# Tuning a nanobody against a Methylobacterium DUF6894 protein

The target is a DUF6894 domain-containing protein from Methylobacterium, and the sequence used here may be just one domain of it. The binder, a nanobody, sits against one face of a helix and the neighbouring strands and loops.

Target sequence: MPRFYFDIHDEEWNRDTTGHEFSNLDDAIAQAKRTLPAMALDHLPQNGDHHTVTVLVTDEDGRPVYTATLSFNGLLLGR

Starting nanobody: QVQLVESGGGLVQAGDSLRLACAASGITSDILYMGWFRQAPGKEREYIARIIWLVGRPYYADSVKGRYTISRDNAKNTAYLQMNSLKPEDTANYYCAAALRVGLKESVSEYDYWGQGTQVTVSS

Predicted starting complex, target first:
């Protein structure tokens, strides 16, 4: 089964040195997409009005194959 | 269809350490969180810790912070709970759980699959 590596950035990069096996790239992408809001949910109440989480998916040949970013940008509105 | 099997429970003395393992099998690629809960006799099931599976990011209940460590080995599809400085009040049946949907995952109802539990008994 193909192996994919998932580097995650929330305030600093967290490198995936072990990787995870998936049947195909589409399944790896689906899991990356579910992981982004999971990361964001645990941070948003605590990180003020600006927060981003990025995933970089790399295949076993070291080639980047997918990336996605989830961003929250809040703004307090005056009276 | 996910099956979870806990191991590593037993009888230990106060001050000892113990490591629990939770092996996941079946269709495991959709697991988003692994978590640990415990239930002492006559008590409700208590949240202990969870880990975001893909990243390995841990979160802890205040009651065990600093003494317990959750981790995972994705090659073995296994989550671990390292318990240090054990006390008699840590005596409980320890359950691992898996969740497939996003959430804070601190309540029993948020987890989709459960193991059968492993008993930890801490004597004085």
């Amino acid at each position: 089964m193909p192996r994919f590596y998932f580097d995650i950035h929330d305030e600093e990069w967290n490198r995936d040195t072990t990787g995870h096996e998936f049947s195909n790239l589409d399944d790896a992408i689906a899991q990356a997409k579910r992981t982004l809001p999971a990361m964001a949910l645990d941070h948003l109440p605590q990180n003020g009005d600006h927060h981003t989480v990025t995933v970089l998916v790399t295949d076993e040949d070291g080639r980047p194959v997918y990336t996605a970013t989830l961003s929250f940008n809040g703004l307090l509105l005056g009276r | 269809q996910v099956q979870l099997v806990e191991s590593g429970g037993g009888l230990v003395q106060a001050g000892d350490s113990l490591r629990l393992a939770c092996a996941a099998s079946g269709i495991t690629s959709d697991i988003l969180y692994m978590g640990w809960f415990r239930q002492a006799p006559g008590k409700e099931r208590e949240y202990i810790a969870r880990i975001i599976w893909l990243v390995g990011r841990p979160y802890y209940a205040d009651s065990v912070k600093g003494r317990y460590t959750i981790s995972r080995d994705n090659a073995k599809n296994t989550a671990y709970l390292q318990m240090n400085s054990l006390k008699p009040e840590d005596t409980a049946n320890y359950y691992c759980a898996a969740a497939l949907r996003v959430g804070l995952k601190e309540s029993v109802s948020e987890y989709d699959y459960w193991g059968q539990g492993t008993q930890v008994t801490v004597s004085s």

All structures and outcomes below are computed predictions, plausible but untested by experiment. Residues are numbered sequentially along each chain, not by an antibody scheme.

The target's helix presents Q31, R34, T35, A38, M39 and D42, with F6, I8, D10 and H20 alongside. In the starting nanobody, which is the first lead, CDR1 lies near target Q31 and R34, CDR2 spans helix, strand and loops, and CDR3 reaches target P37, A38 and L41.

## 1. I31S, L32Y, I52F

With I31S, L32Y and I52F, predicted binding is far weaker. In the current lead, L32 rests against target R34, T35 and A38, and I52 against A38 and M39. Aromatic rings may crowd this helix face, but the mutant cannot be placed reliably, so its contacts are unknown.

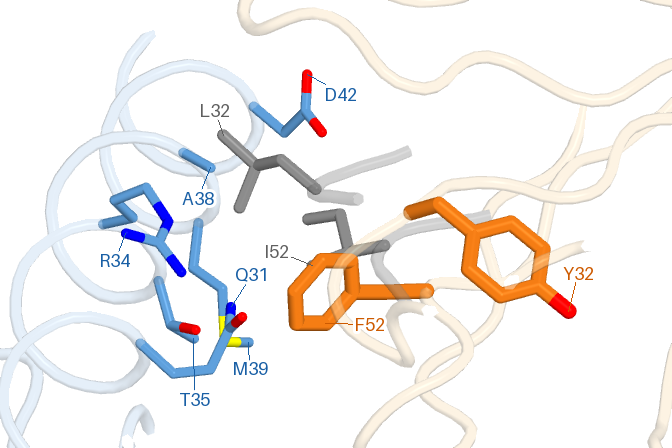
I52F and L32Y, with old side chains in gray, new ones in orange, and target residues including R34, T35, A38 and M39 in blue. Here and below, any dashes link polar atoms that lie close in one sampled model; the text goes by what most predictions agree on, which may be fewer bonds.

## 2. I31L, L32N

The CDR1 mutant I31L/L32N is predicted to bind much worse. Position 31 keeps its backbone hydrogen bond to target Q31, but N32 only grazes the helix where leucine sits snugly. That lost packing plausibly matters in this lead.

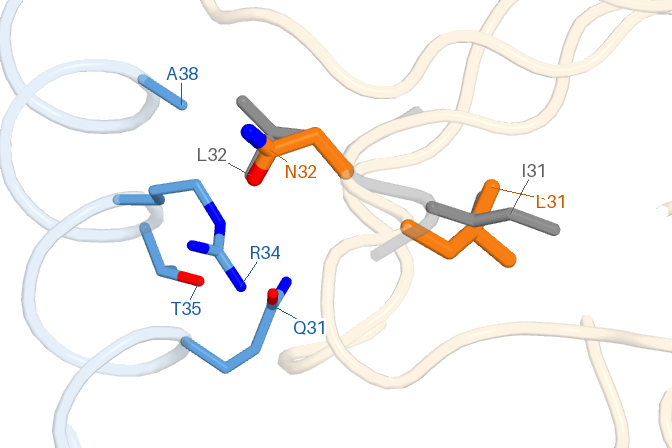
L32N and I31L beside target Q31, R34, T35 and A38.

## 3. L32T, Y33R, L54T, R57L

Combining L32T, Y33R, L54T and R57L makes predicted affinity fall sharply. The current lead's L54 nestles among target F6, H20, Q31 and T35, while R57 forms a salt bridge with target D10. Threonine offers less hydrophobic surface and leucine has no charge, though without a trustworthy pose the cause stays open.

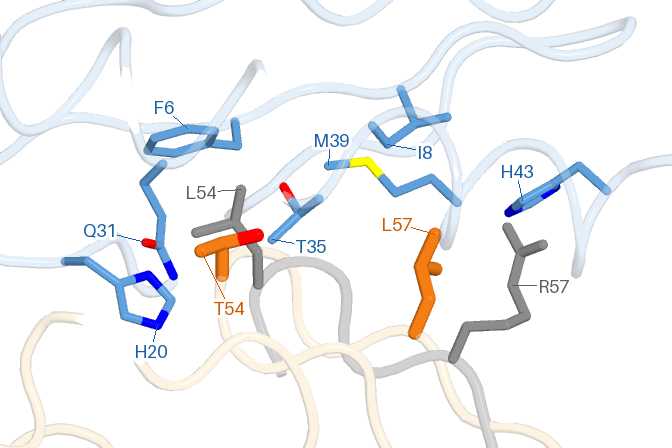
L54T and R57L with target F6, H20, T35, M39 and H43.

## 4. L32Y, Y59Q

L32Y with Y59Q gives a much poorer predicted binder. Y32 hydrogen-bonds to target R34 and leans on Q31, but gives up T35 and A38. In CDR2, Q59 loses tyrosine's hydrogen bond to target D42. Either loss could outweigh the new bond.

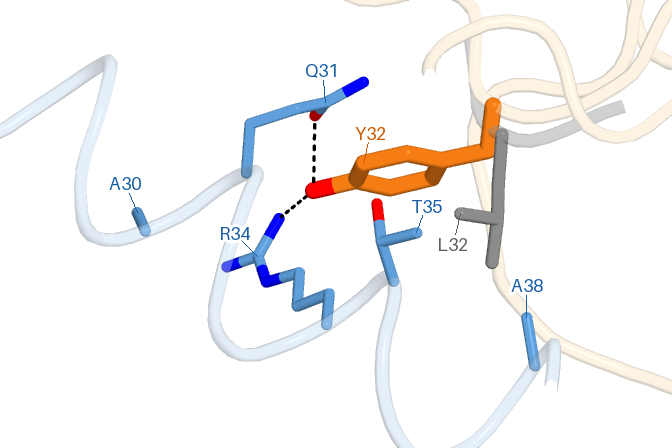
L32Y near target Q31, R34, T35 and A38.

## 5. L32P, L100R

The L32P/L100R mutant underperforms badly in silico. R100, in CDR3, gains a backbone hydrogen bond to target R34, but P32 keeps only R34 among leucine's partners. Proline also restricts the backbone and may distort CDR1.

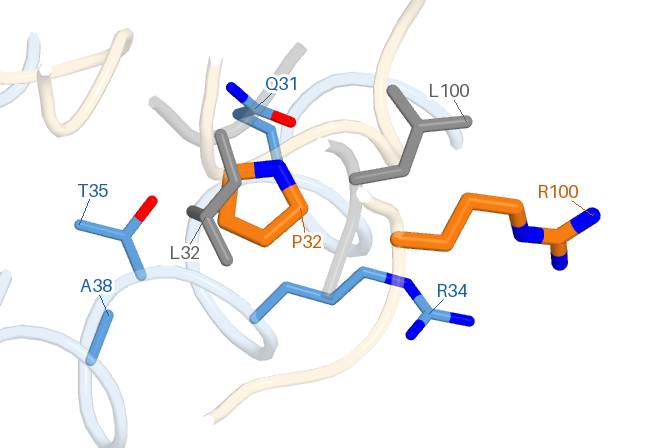
L32P and L100R alongside target Q31, R34, T35 and A38.

## 6. Y33W, R57K, Y59T

After Y33W, R57K and Y59T, predicted binding is weaker. W33 settles against target A38, and K57 preserves the salt bridge to D10. However, T59 hardly reaches target D42, and in CDR3, V102 and L104 lose their hold on target A38 and L41, respectively. These losses seem to outweigh the added packing.

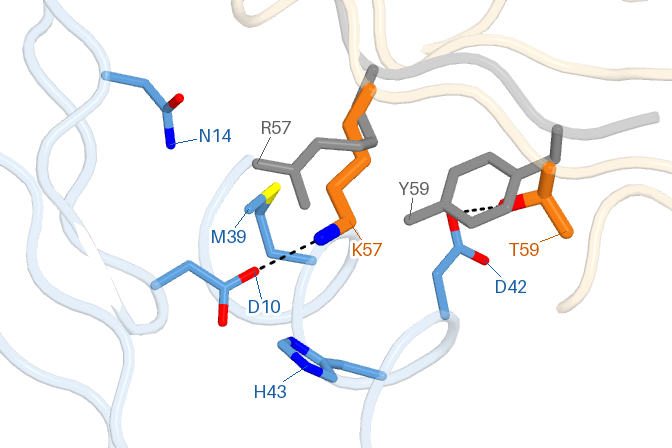
R57K and Y59T with target D10, M39, D42 and H43.

## 7. S29A, L32R, L54I, L104V

A mutant carrying S29A, L32R, L54I and L104V is predicted to bind far worse. The mutations alter contact residues in all three CDRs, and no dependable pose emerges. Repulsion between the new R32 and target R34 is one possible contributor.

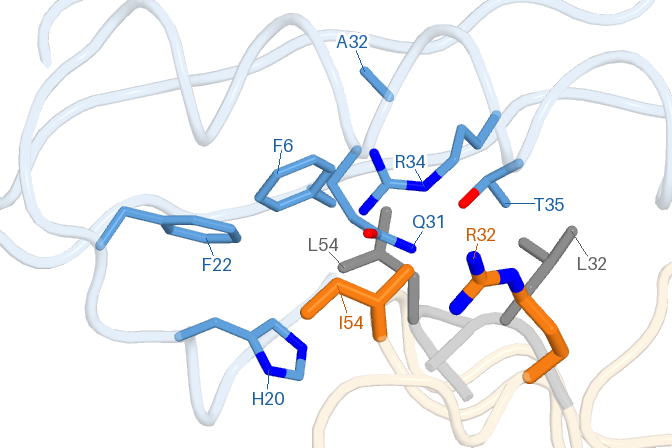
L54I and L32R among target F6, H20, Q31, R34 and T35.

## 8. L32I, Y33F, W53Q, R57K

With L32I, Y33F, W53Q and R57K, predicted affinity falls steeply. K57 still pairs with target D10, F33 meets A38, and position 53 stays marginal. Yet I32 lacks leucine's contacts with target T35 and A38, and binder Y59 loses its hydrogen bond to D42. These modest shifts do not fully explain so large a drop.

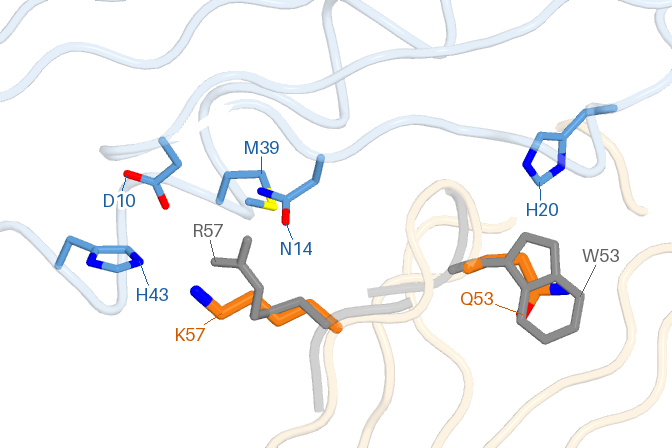
R57K and W53Q near target D10, H20, M39 and H43.

## 9. I31S, L32F

I31S plus L32F yields a far poorer predicted binder. Its placement is too uncertain to read contacts from. As with tyrosine in mutants 1 and 4, a ring at position 32 may fit the helix badly, although none of these mutations is tested alone.

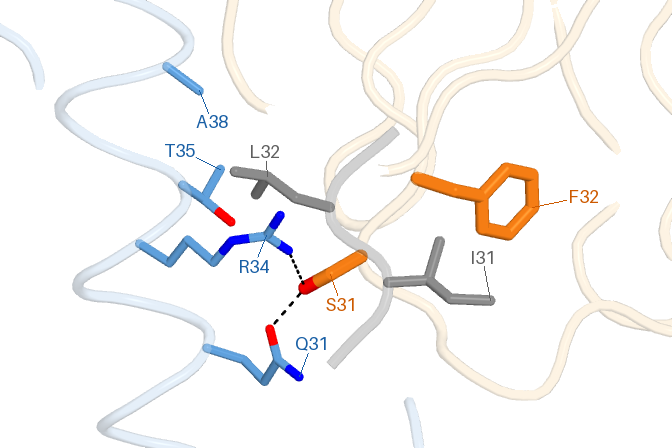
L32F and I31S beside target Q31, R34, T35 and A38.

## 10. I52L, L54Y, Y59S

The CDR2 mutant I52L/L54Y/Y59S underperforms the current lead in silico. L52 still covers target A38 and M39, while Y54 trades target T35 for F22. The short S59 no longer engages target D42, so the contacts point more to positions 54 and 59 than to 52.

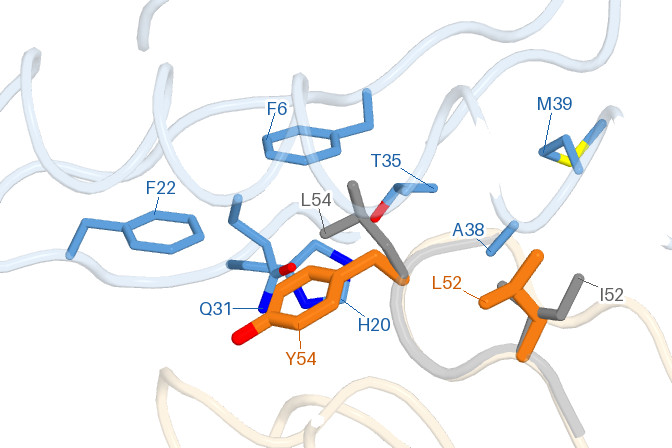
L54Y and I52L with target F6, H20, F22, A38 and M39.

## 11. D30L, V55W, R57V, V102L

When D30L, V55W, R57V and V102L are combined, predicted binding is weaker. This is despite W55 spreading across a largely hydrophobic pocket formed by target F6, I8, T35, L36, M39 and the target's own V55. L102 also adds target L41, and L30 makes a backbone hydrogen bond to R34. V57, however, cannot form the salt bridge to target D10, a loss that may mask any gains.

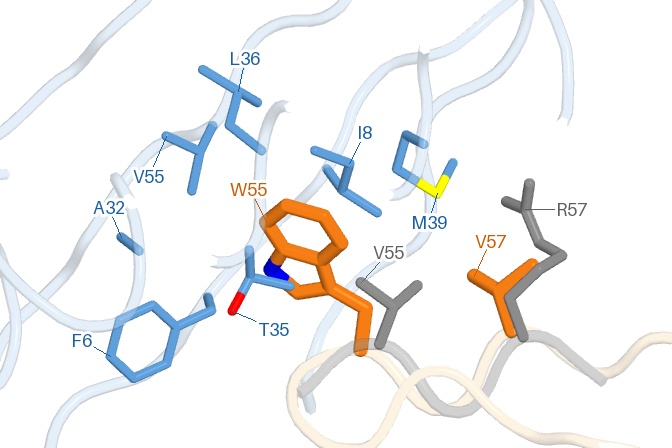
V55W and R57V with target F6, I8, L36, M39 and V55.

## 12. V55F, E106R

With V55F and E106R, predicted affinity rises, and this mutant becomes the current lead. Where valine reaches only target I8 and M39, F55 also contacts target F6, T35, L36 and V55, and this time R57 is retained. In CDR3, R106 adds a salt bridge to target D42. Hydrogen bonds from binder I31, R57 and Y59 disappear, but the filled pocket, the new charge pair or both apparently more than compensate.

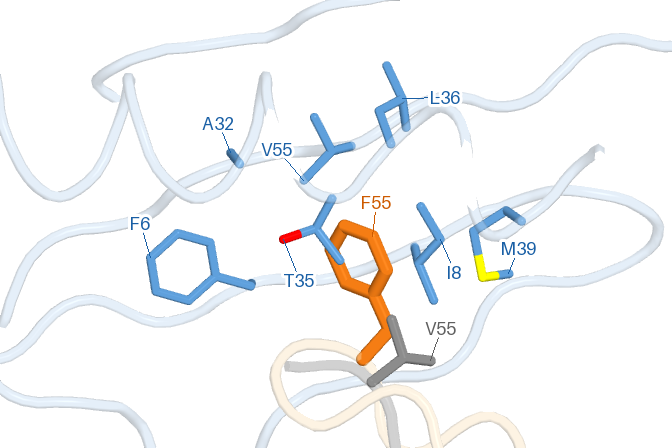
V55F among target F6, I8, T35, L36, M39 and V55.

## 13. D30E, I31W, R106Y

D30E, I31W and R106Y leave predicted binding about the same, so the current lead stays. E30 remains peripheral, W31 restores a backbone hydrogen bond to target Q31, and Y106 gives up the salt bridge to D42. That bridge may therefore be dispensable, unless the restored bond offsets its loss.

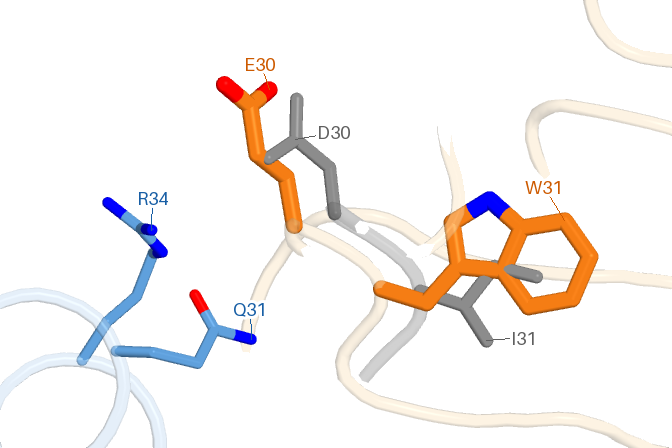
D30E and I31W next to target Q31 and R34.

## 14. L54V, F55V, L104T, R106Y

The mutant with L54V, F55V, L104T and R106Y is predicted to bind worse. Valine at 55 retreats to target I8 and M39, and V54 loses target A32 and T35. T104 and Y106 make little or no contact. An underfilled pocket is a likely contributor, though the CDR3 losses cannot be separated from it.

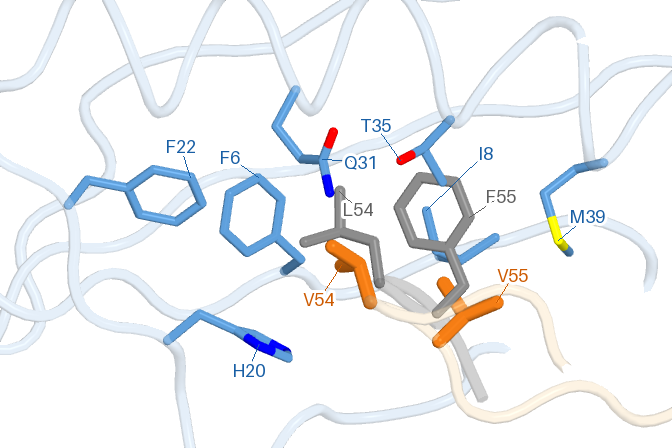
L54V and F55V with target F6, I8, H20, T35 and M39.

## 15. L32T, R106D

With L32T and R106D, predicted affinity is essentially unchanged, and neither mutation is kept. The salt bridge to target D42 again goes without evident cost, which suggests F55 drives the gain in mutant 12. T32 only brushes the helix, but L32 in this lead already lies against target R34 alone. Perhaps position 32 matters less once F55 anchors the interface.

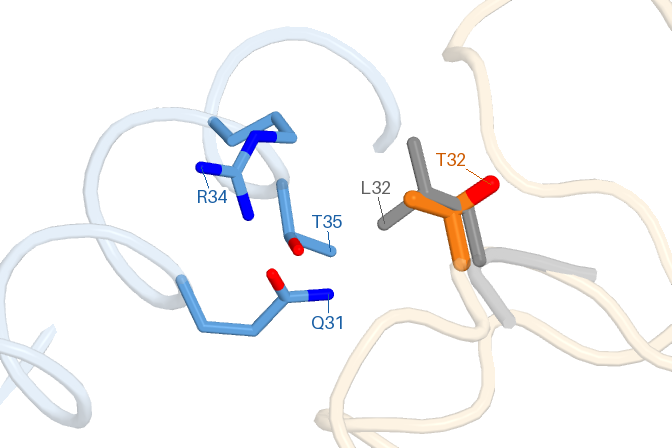
L32T beside target Q31, R34 and T35.

## 16. A99Q, L104S, K105G

The CDR3 mutant A99Q/L104S/K105G outperforms the current lead in silico and replaces it. Direct contacts do not explain why: positions 99 and 105 have no lasting contact before or after, and S104 loses leucine's packing against target L41 and D42. Elsewhere, binder S29 regains target F22 and I31 its bond to Q31, while L32 and V102 lose some packing. A change in loop shape might be reseating the nanobody.

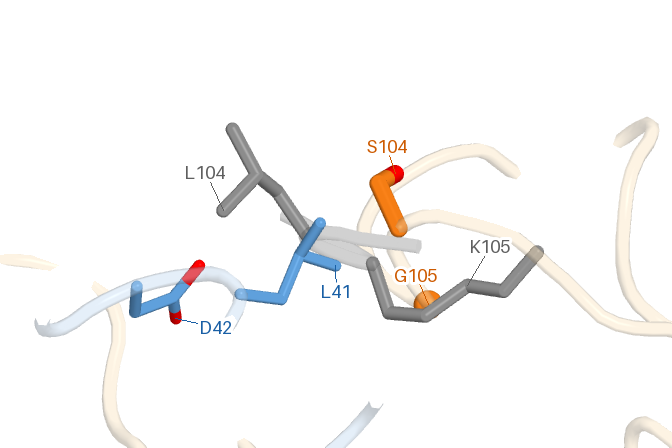
L104S and K105G near target L41 and D42.

## 17. S29A, I31L, G56D, L100T

Adding S29A, I31L, G56D and L100T gives a better predicted binder, and all four carry forward. A29 stays against target F22 and gains a backbone hydrogen bond to Q31, while L31 and T100 preserve their backbone bonds to target Q31 and R34. D56 only skims target N14, but neighbouring F55 now bonds to N14 through its backbone. Better main-chain fit may be the reason, though no single mutation can take the credit.

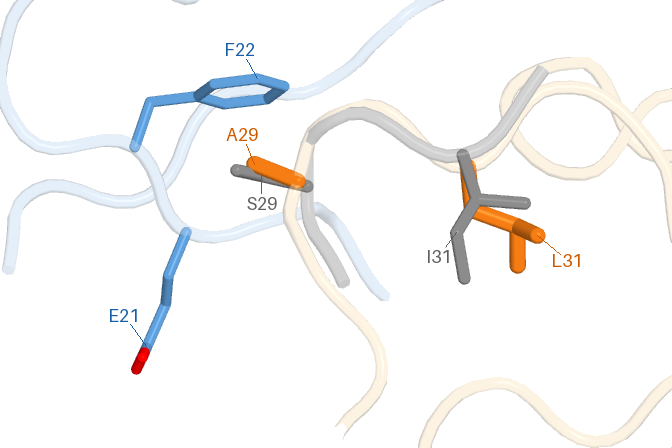
S29A and I31L with target E21 and F22.

## 18. A29Y, F55Q

A29Y together with F55Q makes predicted binding much weaker. Y29 keeps alanine's contacts and adds target M1. Q55 hydrogen-bonds to the backbone of target F6 and N14, but abandons T35, L36, M39 and V55 in the target's pocket. Polar bonds appear to be a poor substitute for a buried ring here.

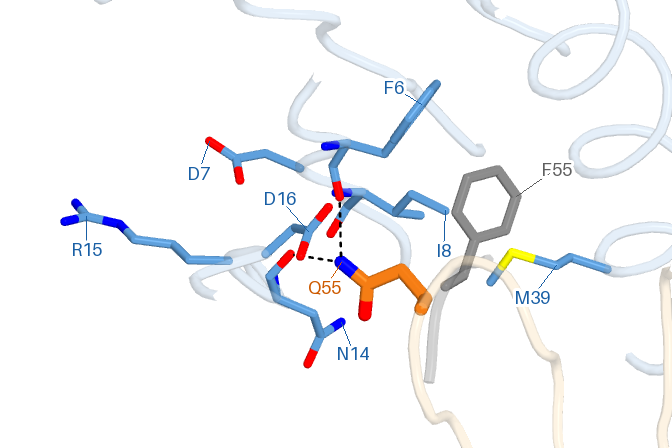
F55Q among target F6, I8, N14 and M39.

## 19. L54V, F55V, R57K

With L54V, F55V and R57K, predicted affinity falls a long way. V54 and K57 retain their predecessors' partners, whereas valine at 55 reaches only target I8 and T35 and loses the backbone bond to N14. As in mutant 14, removing the ring is the likeliest cause.

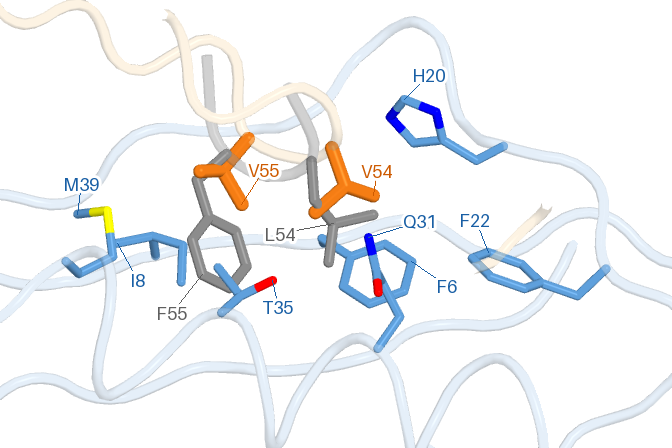
F55V and L54V beside target F6, I8, H20, T35 and M39.

## The resulting nanobody

Mutant 17 is the best design overall and is predicted to bind far better than the starting nanobody, with a confidently modelled interface. It carries S29A, I31L, V55F, G56D, A99Q, L100T, L104S, K105G and E106R.

Final sequence: QVQLVESGGGLVQAGDSLRLACAASGITADLLYMGWFRQAPGKEREYIARIIWLFDRPYYADSVKGRYTISRDNAKNTAYLQMNSLKPEDTANYYCAAQTRVGSGRSVSEYDYWGQGTQVTVSS

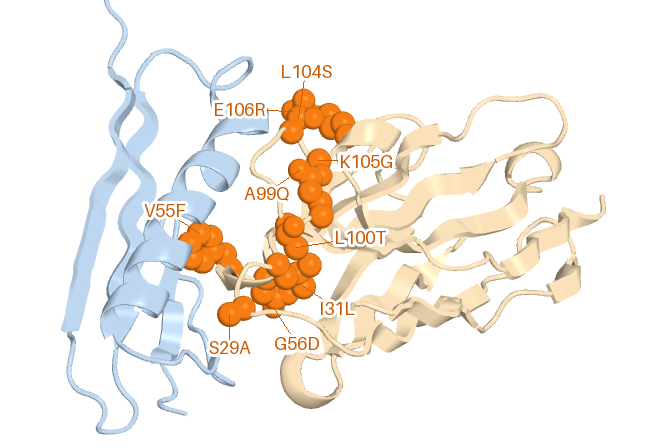
The whole final complex, with the target in pale blue, the nanobody in pale orange and the side chains that differ from the start as orange spheres.

## What this target wants from a binder

The predictions favor a hydrophobic CDR2 at the heart of the interface. Phenylalanine at binder position 55 fills the pocket around target F6, I8, L36 and M39. Beside it, L54 covers target F6, H20, Q31 and T35, and I52 covers A38 and M39.

Around this core, they favor positive side chains facing the target's acids: R57 with target D10, and R50 with D42. Lysine keeps the D10 bridge but appears only in poorer predicted binders, while the extra bridge from R106 seems optional. Tyrosine at 59 stays against target D42. Binder positions 29 to 31 and 100 hold target Q31 and R34 through backbone bonds, which accommodate varied side chains.

The predictions disfavor small or polar residues at 55, an uncharged residue at 57, and replacing L54 or Y59. Leucine is the safest choice at 32, where aromatic rings, proline and arginine all accompany large predicted losses, although threonine is tolerated in a lead containing F55. Because every mutant combines several mutations, these preferences are inferences from recurring patterns.